The target is bL21, a protein of the large bacterial ribosomal subunit: MSYAIIETGGKQYRVEVGRFYDVELLEAEPDSKLTIDKVLFANLDGDISIGQPIVDNASVEVTVLRHLKAKKVIVYKMRPKKKTRRKNGHRQPLSRIMVEAINLSGKAA

The starting design is a 66-residue minibinder: DLEAERMVERAKNYLYARFKVKSMSIMVDRDDYGNPKSVFILFVTESGKYKALELAGGRITIFEKN

The site lies mostly on the target's strands. Its I5, L40, F41, I48 and I50 offer nonpolar surface, its Y3, Q12 and R14 offer polar groups, and its G51, Q52 and P53 lie in a loop. None of these binders has been made or tested, so all structures and outcomes are predictions. Each variant is compared with the template, the best design so far.

What does K65N do in a binder loop, where lysine only grazes target I48 and I50? The variant scores above the starting design and becomes the template. Asparagine rests against target I50 and hydrogen-bonds to its backbone, which probably anchors the loop better than a long, flexible lysine.

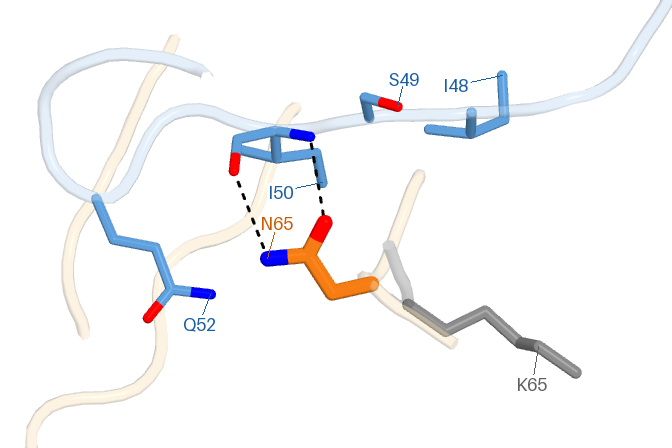
K65N near target I48 and I50, with the old side chain gray, the new one orange and target residues blue. Here and below, any dashes link polar atoms that lie close in one sampled model; only those that persist from model to model count as bonds in the text.

How does F40Y fare on binder strand 2, where phenylalanine touches target Y3, I5 and F41? It scores above the template and is carried forward. Tyrosine lies against target Y3, I5 and R14 and hydrogen-bonds to Y3 and R14. Its hydroxyl seems to satisfy polar neighbors while the ring preserves the packing.

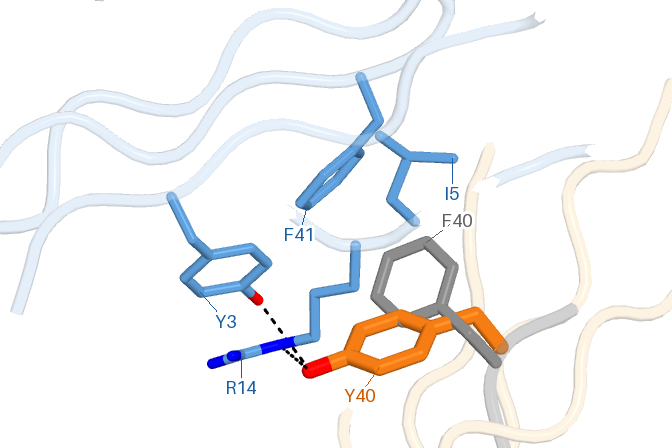
F40Y with target Y3, I5, R14 and F41.

On strand 3, binder Y50 covers target G51, Q52 and P53, so what follows from Y50T? The variant scores far below the template. Threonine reaches only target Q52, and binder Y40 loses its hydrogen bond to target Y3. A short side chain probably cannot span this loop.

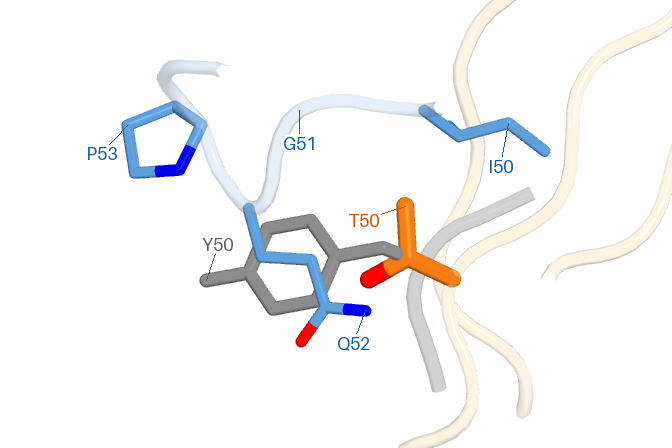
Y50T beside target G51, Q52 and P53.

What if M27S, on strand 1 against target Q12 and Y13, is paired with Y40Q, which replaces the ring bonded to target Y3 and R14? Together they score far below the template. Serine hydrogen-bonds to target Q12, while glutamine touches only target I5. New polar contacts, including a salt bridge from binder D29 to target R14, apparently cannot repay the lost packing, though this variant cannot apportion the blame.

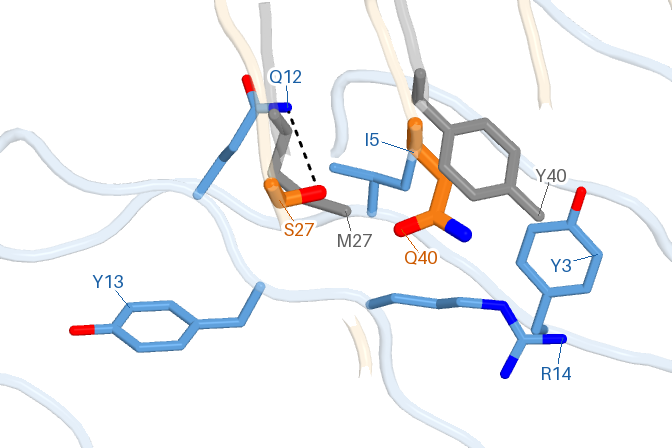
M27S and Y40Q with target Y3, I5, Q12, Y13 and R14.

Binder L42, on strand 2, sits against target L40 and F41. What comes of L42Y? It scores far below the template, and the prediction settles on no reliable pose. There are no contacts to interpret, but tyrosine may be too large or too polar for this spot.

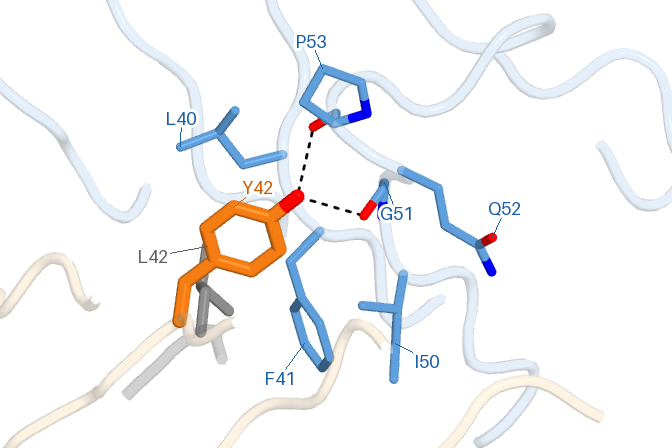
L42Y with nearby target residues, including L40 and F41.

How about A52I on strand 3, where alanine meets target F41? This one scores below the template. Isoleucine touches target I50 as well as F41, but binder L42 loses contact with F41, and binder N65 loses its bond to the target backbone. The added bulk likely displaces its neighbors.

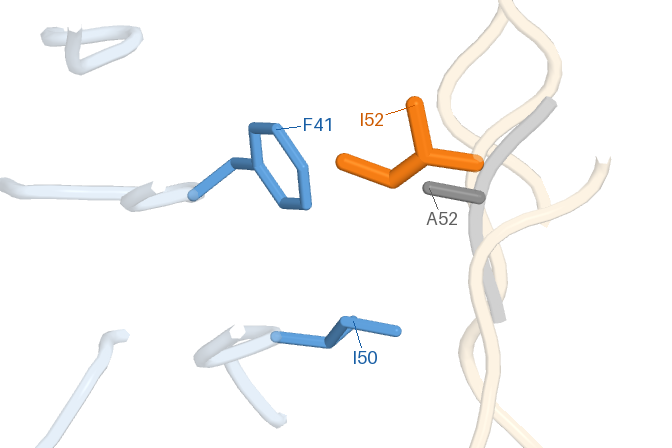
A52I next to target F41 and I50.

What does Y40Q do alone, replacing the tyrosine that contacts target Y3, I5 and R14? It scores below the template, though by less than when paired with M27S. Glutamine touches target I5 and R14 but lacks tyrosine's hydrogen bonds, so polarity alone seems insufficient. The comparison suggests that M27S carries its own cost.

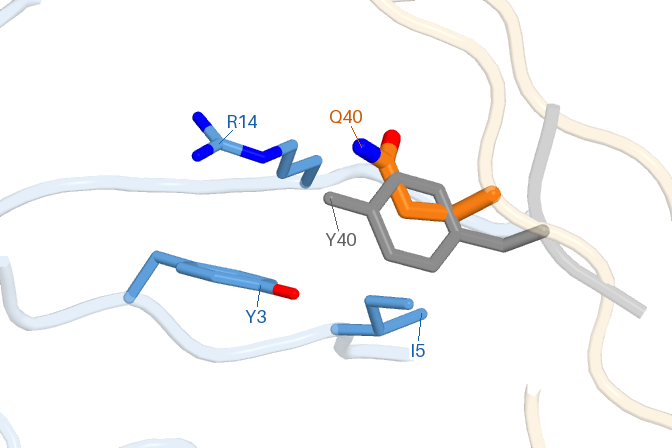
Y40Q with target Y3, I5 and R14.

In the binder loop, N65 bonds to the backbone of target I50. Where does N65L land? It scores far below the template, with no dependable placement on the target. Leucine is similar in size, but its side chain cannot hydrogen-bond, a plausible cause of the drop.

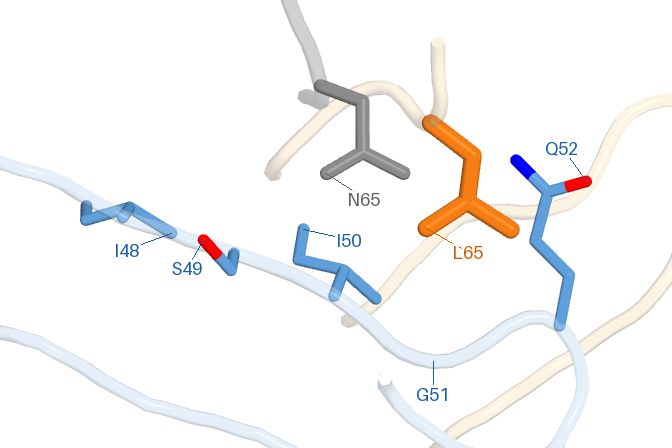
N65L alongside target residues I48 through Q52.

What happens when Y40L puts leucine in place of the ring against target Y3, I5 and R14? The result scores below the template. Leucine finds target I5 and F41 but gives up Y3 and R14, apparently serving only the nonpolar part of a mixed patch.

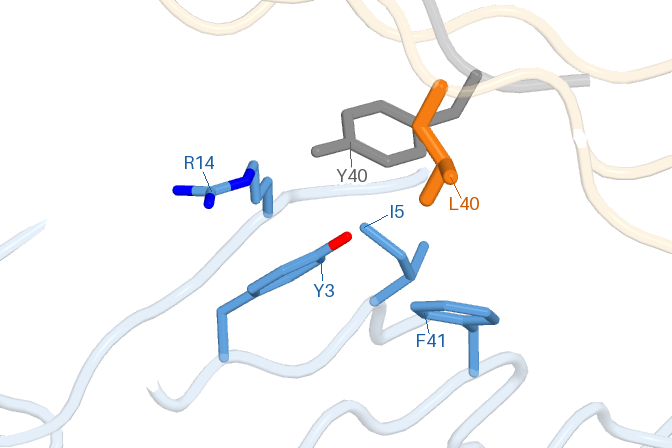
Y40L with target Y3, I5, R14 and F41.

On strand 4, binder F63 leans on target F41 and I48. What is the effect of F63Y? It scores about level with the template and is not kept. Tyrosine touches the same residues, suggesting that the ring does the work and the hydroxyl adds little.

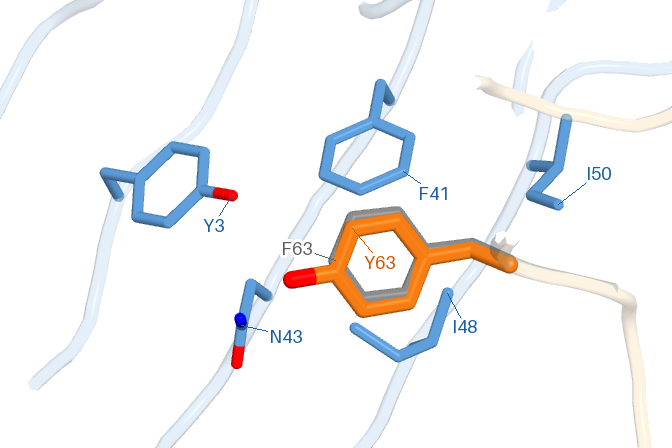
F63Y near target F41, N43 and I48.

How does Y50L compare, with leucine replacing the ring on target G51, Q52 and P53? It scores far below the template. Leucine contacts target I50 and Q52 but misses G51 and P53, and binder Y40 loses its bond to target Y3. Aromatic rings often stack well on proline, which may be why a merely nonpolar side chain falls short.

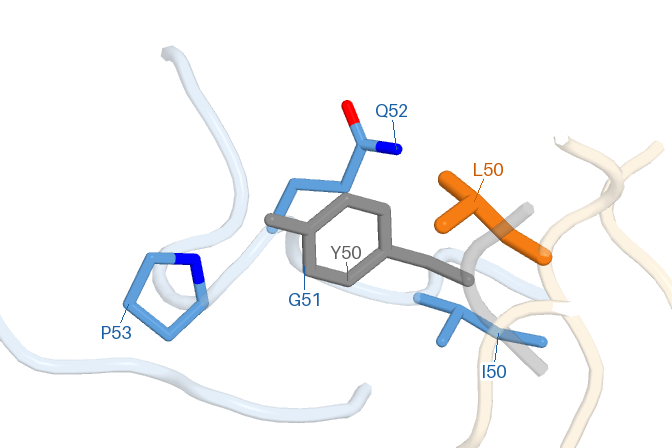
Y50L beside target I50, G51, Q52 and P53.

Binder M27 touches target Q12 and Y13, while binder K51, on strand 3, just brushes target I50. What do M27L and K51L do together? The pair scores above the template, and both changes are carried forward. L27 now nestles against target I5, Q12 and R14, while L51 still has little contact. A better fit at 27 or a steadier strand at 51 could be responsible, as neither change is tried alone.

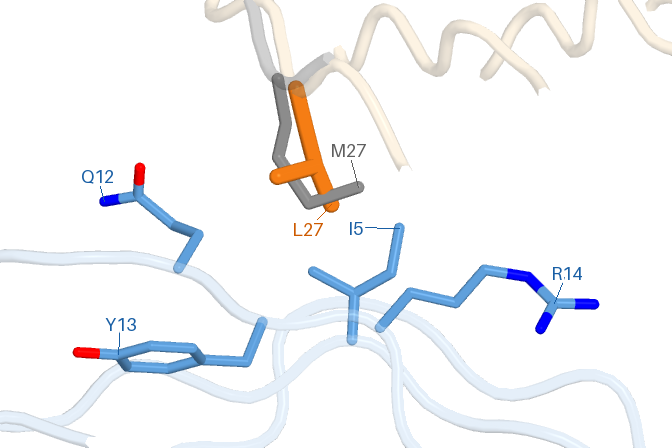
M27L with target I5, Q12, Y13 and R14.

What if L27F and L51P replace those leucines, the first against target I5, Q12 and R14, the second skimming target I50? The variant scores far below the template. Phenylalanine keeps those contacts and adds target Y13, and proline stays marginal, so the contacts do not explain the fall. Proline lacks a backbone NH and may disrupt strand 3, but the larger ring could also be at fault.

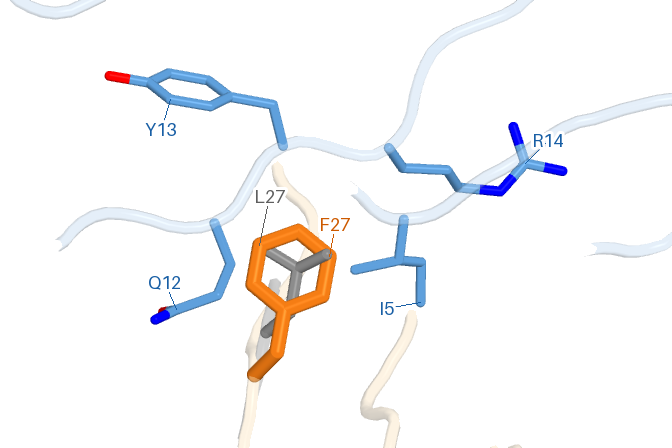
L27F with target I5, Q12, Y13 and R14.

Binder E54, on strand 3, hydrogen-bonds to target Y3. How does E54L turn out? It scores far below the template, and its pose is uncertain. Leucine's side chain cannot accept that bond, which may help position the binder.

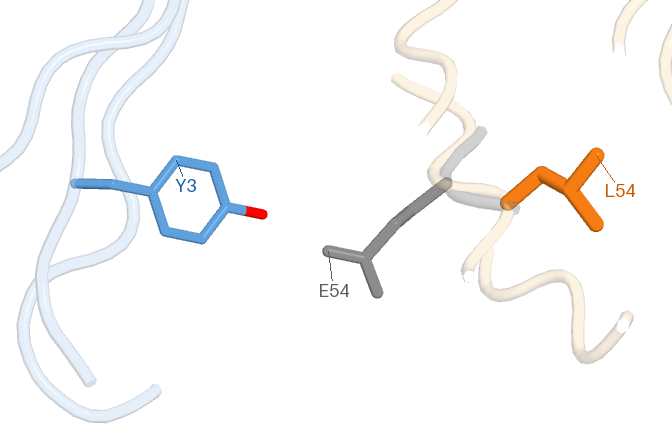
E54L near target Y3, with the variant laid onto the template's pose.

What results from K37Y, replacing a strand 2 lysine near the likewise positive target R14, together with N65Q, lengthening the side chain bonded to target I50? This combination scores below the template. Tyrosine makes no consistent target contact, and glutamine keeps the backbone bond but no longer packs against I50. The looser fit may outweigh any relief of repulsion, though the effects are not separated.

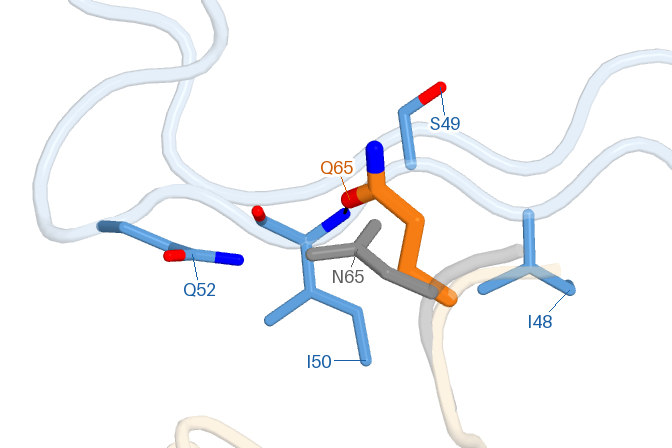
N65Q near target I48, S49, I50 and Q52.

Binder D29, on strand 1, touches target R14, and binder Y50 lies on target Q52 and P53. How do D29Y and Y50N fare? They score far below the template. Y29 still touches target R14, while N50 keeps target Q52 and bonds to the backbone of G51 but loses P53. The other changes at 50 point to the missing ring, without clearing D29Y.

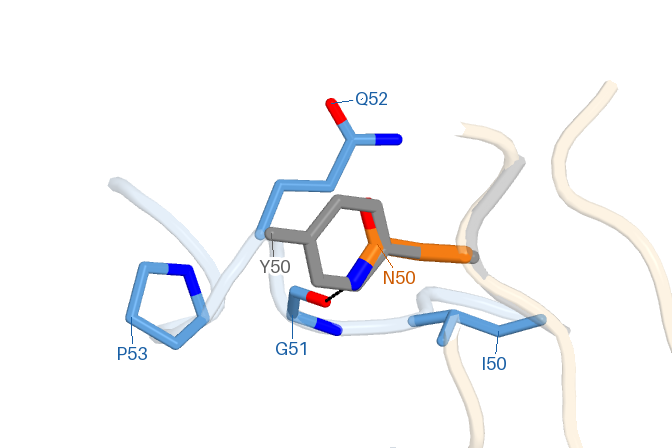
Y50N beside target G51, Q52 and P53.

With L27 and L51 in the template, what does F63Y do to the ring against target F41 and I48? The variant scores roughly even with the template, so phenylalanine stays. The contacts are unchanged, and the hydroxyl again seems to be simply tolerated.

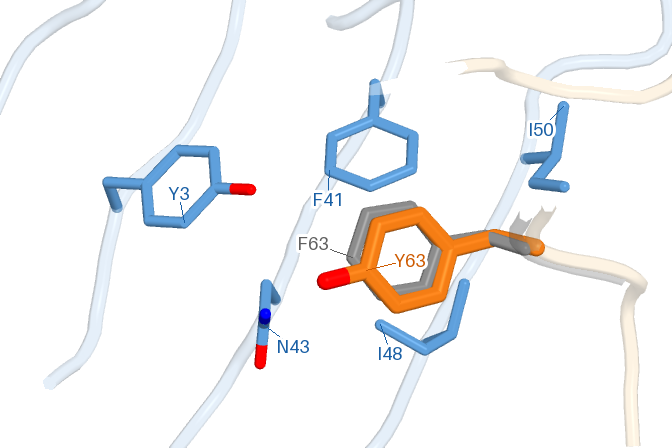
F63Y with target F41, N43 and I48.

And how does Y40L fare in this template, where tyrosine touches target Y3 and I5 and bonds to R14? It scores below the template. Leucine again contacts target I5 and F41, and binder L27 loses touch with target R14. The preference for tyrosine appears to hold in both backgrounds.

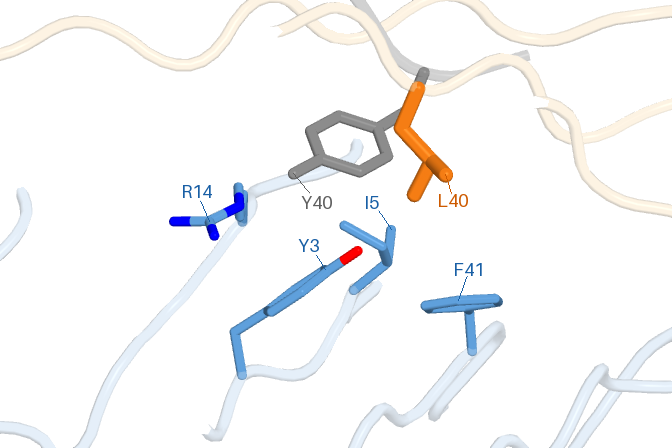
Y40L among target Y3, I5, R14 and F41.

The best design carries M27L, F40Y, K51L and K65N, scores far above the start and has a confidently predicted interface: DLEAERMVERAKNYLYARFKVKSMSILVDRDDYGNPKSVYILFVTESGKYLALELAGGRITIFENN

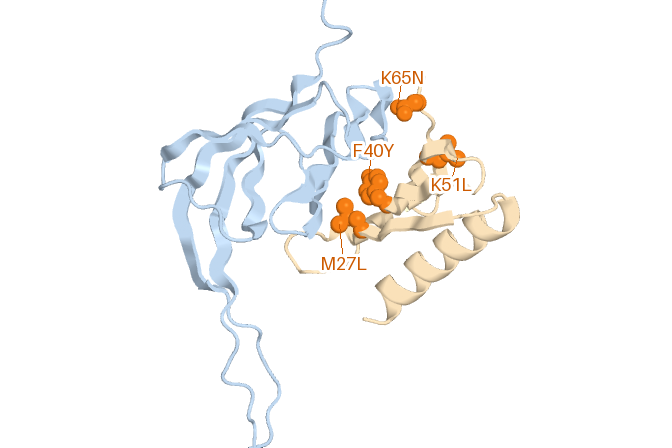
The final complex, with the target pale blue, the binder pale orange and side chains that differ from the start as orange spheres.

The predictions favor a binder whose strands present closely fitted nonpolar side chains: L42 against target I5, L40 and F41, a small A52 against target F41, and phenylalanine or tyrosine at 63 against target F41 and I48. Leucines at 27 and 51 are favored as a pair. Tyrosine is preferred at 40, where it combines packing with a hydrogen bond to target R14, and at 50, where it covers target Q52 and P53.

They also favor polar anchors, with binder E54 bonding to target Y3 and binder N65 to the backbone of target I50. For predicted binding, avoid replacing those anchors with leucine, removing the rings at 40 or 50, adding bulk at 42 or 52 and, more tentatively, putting proline in strand 3.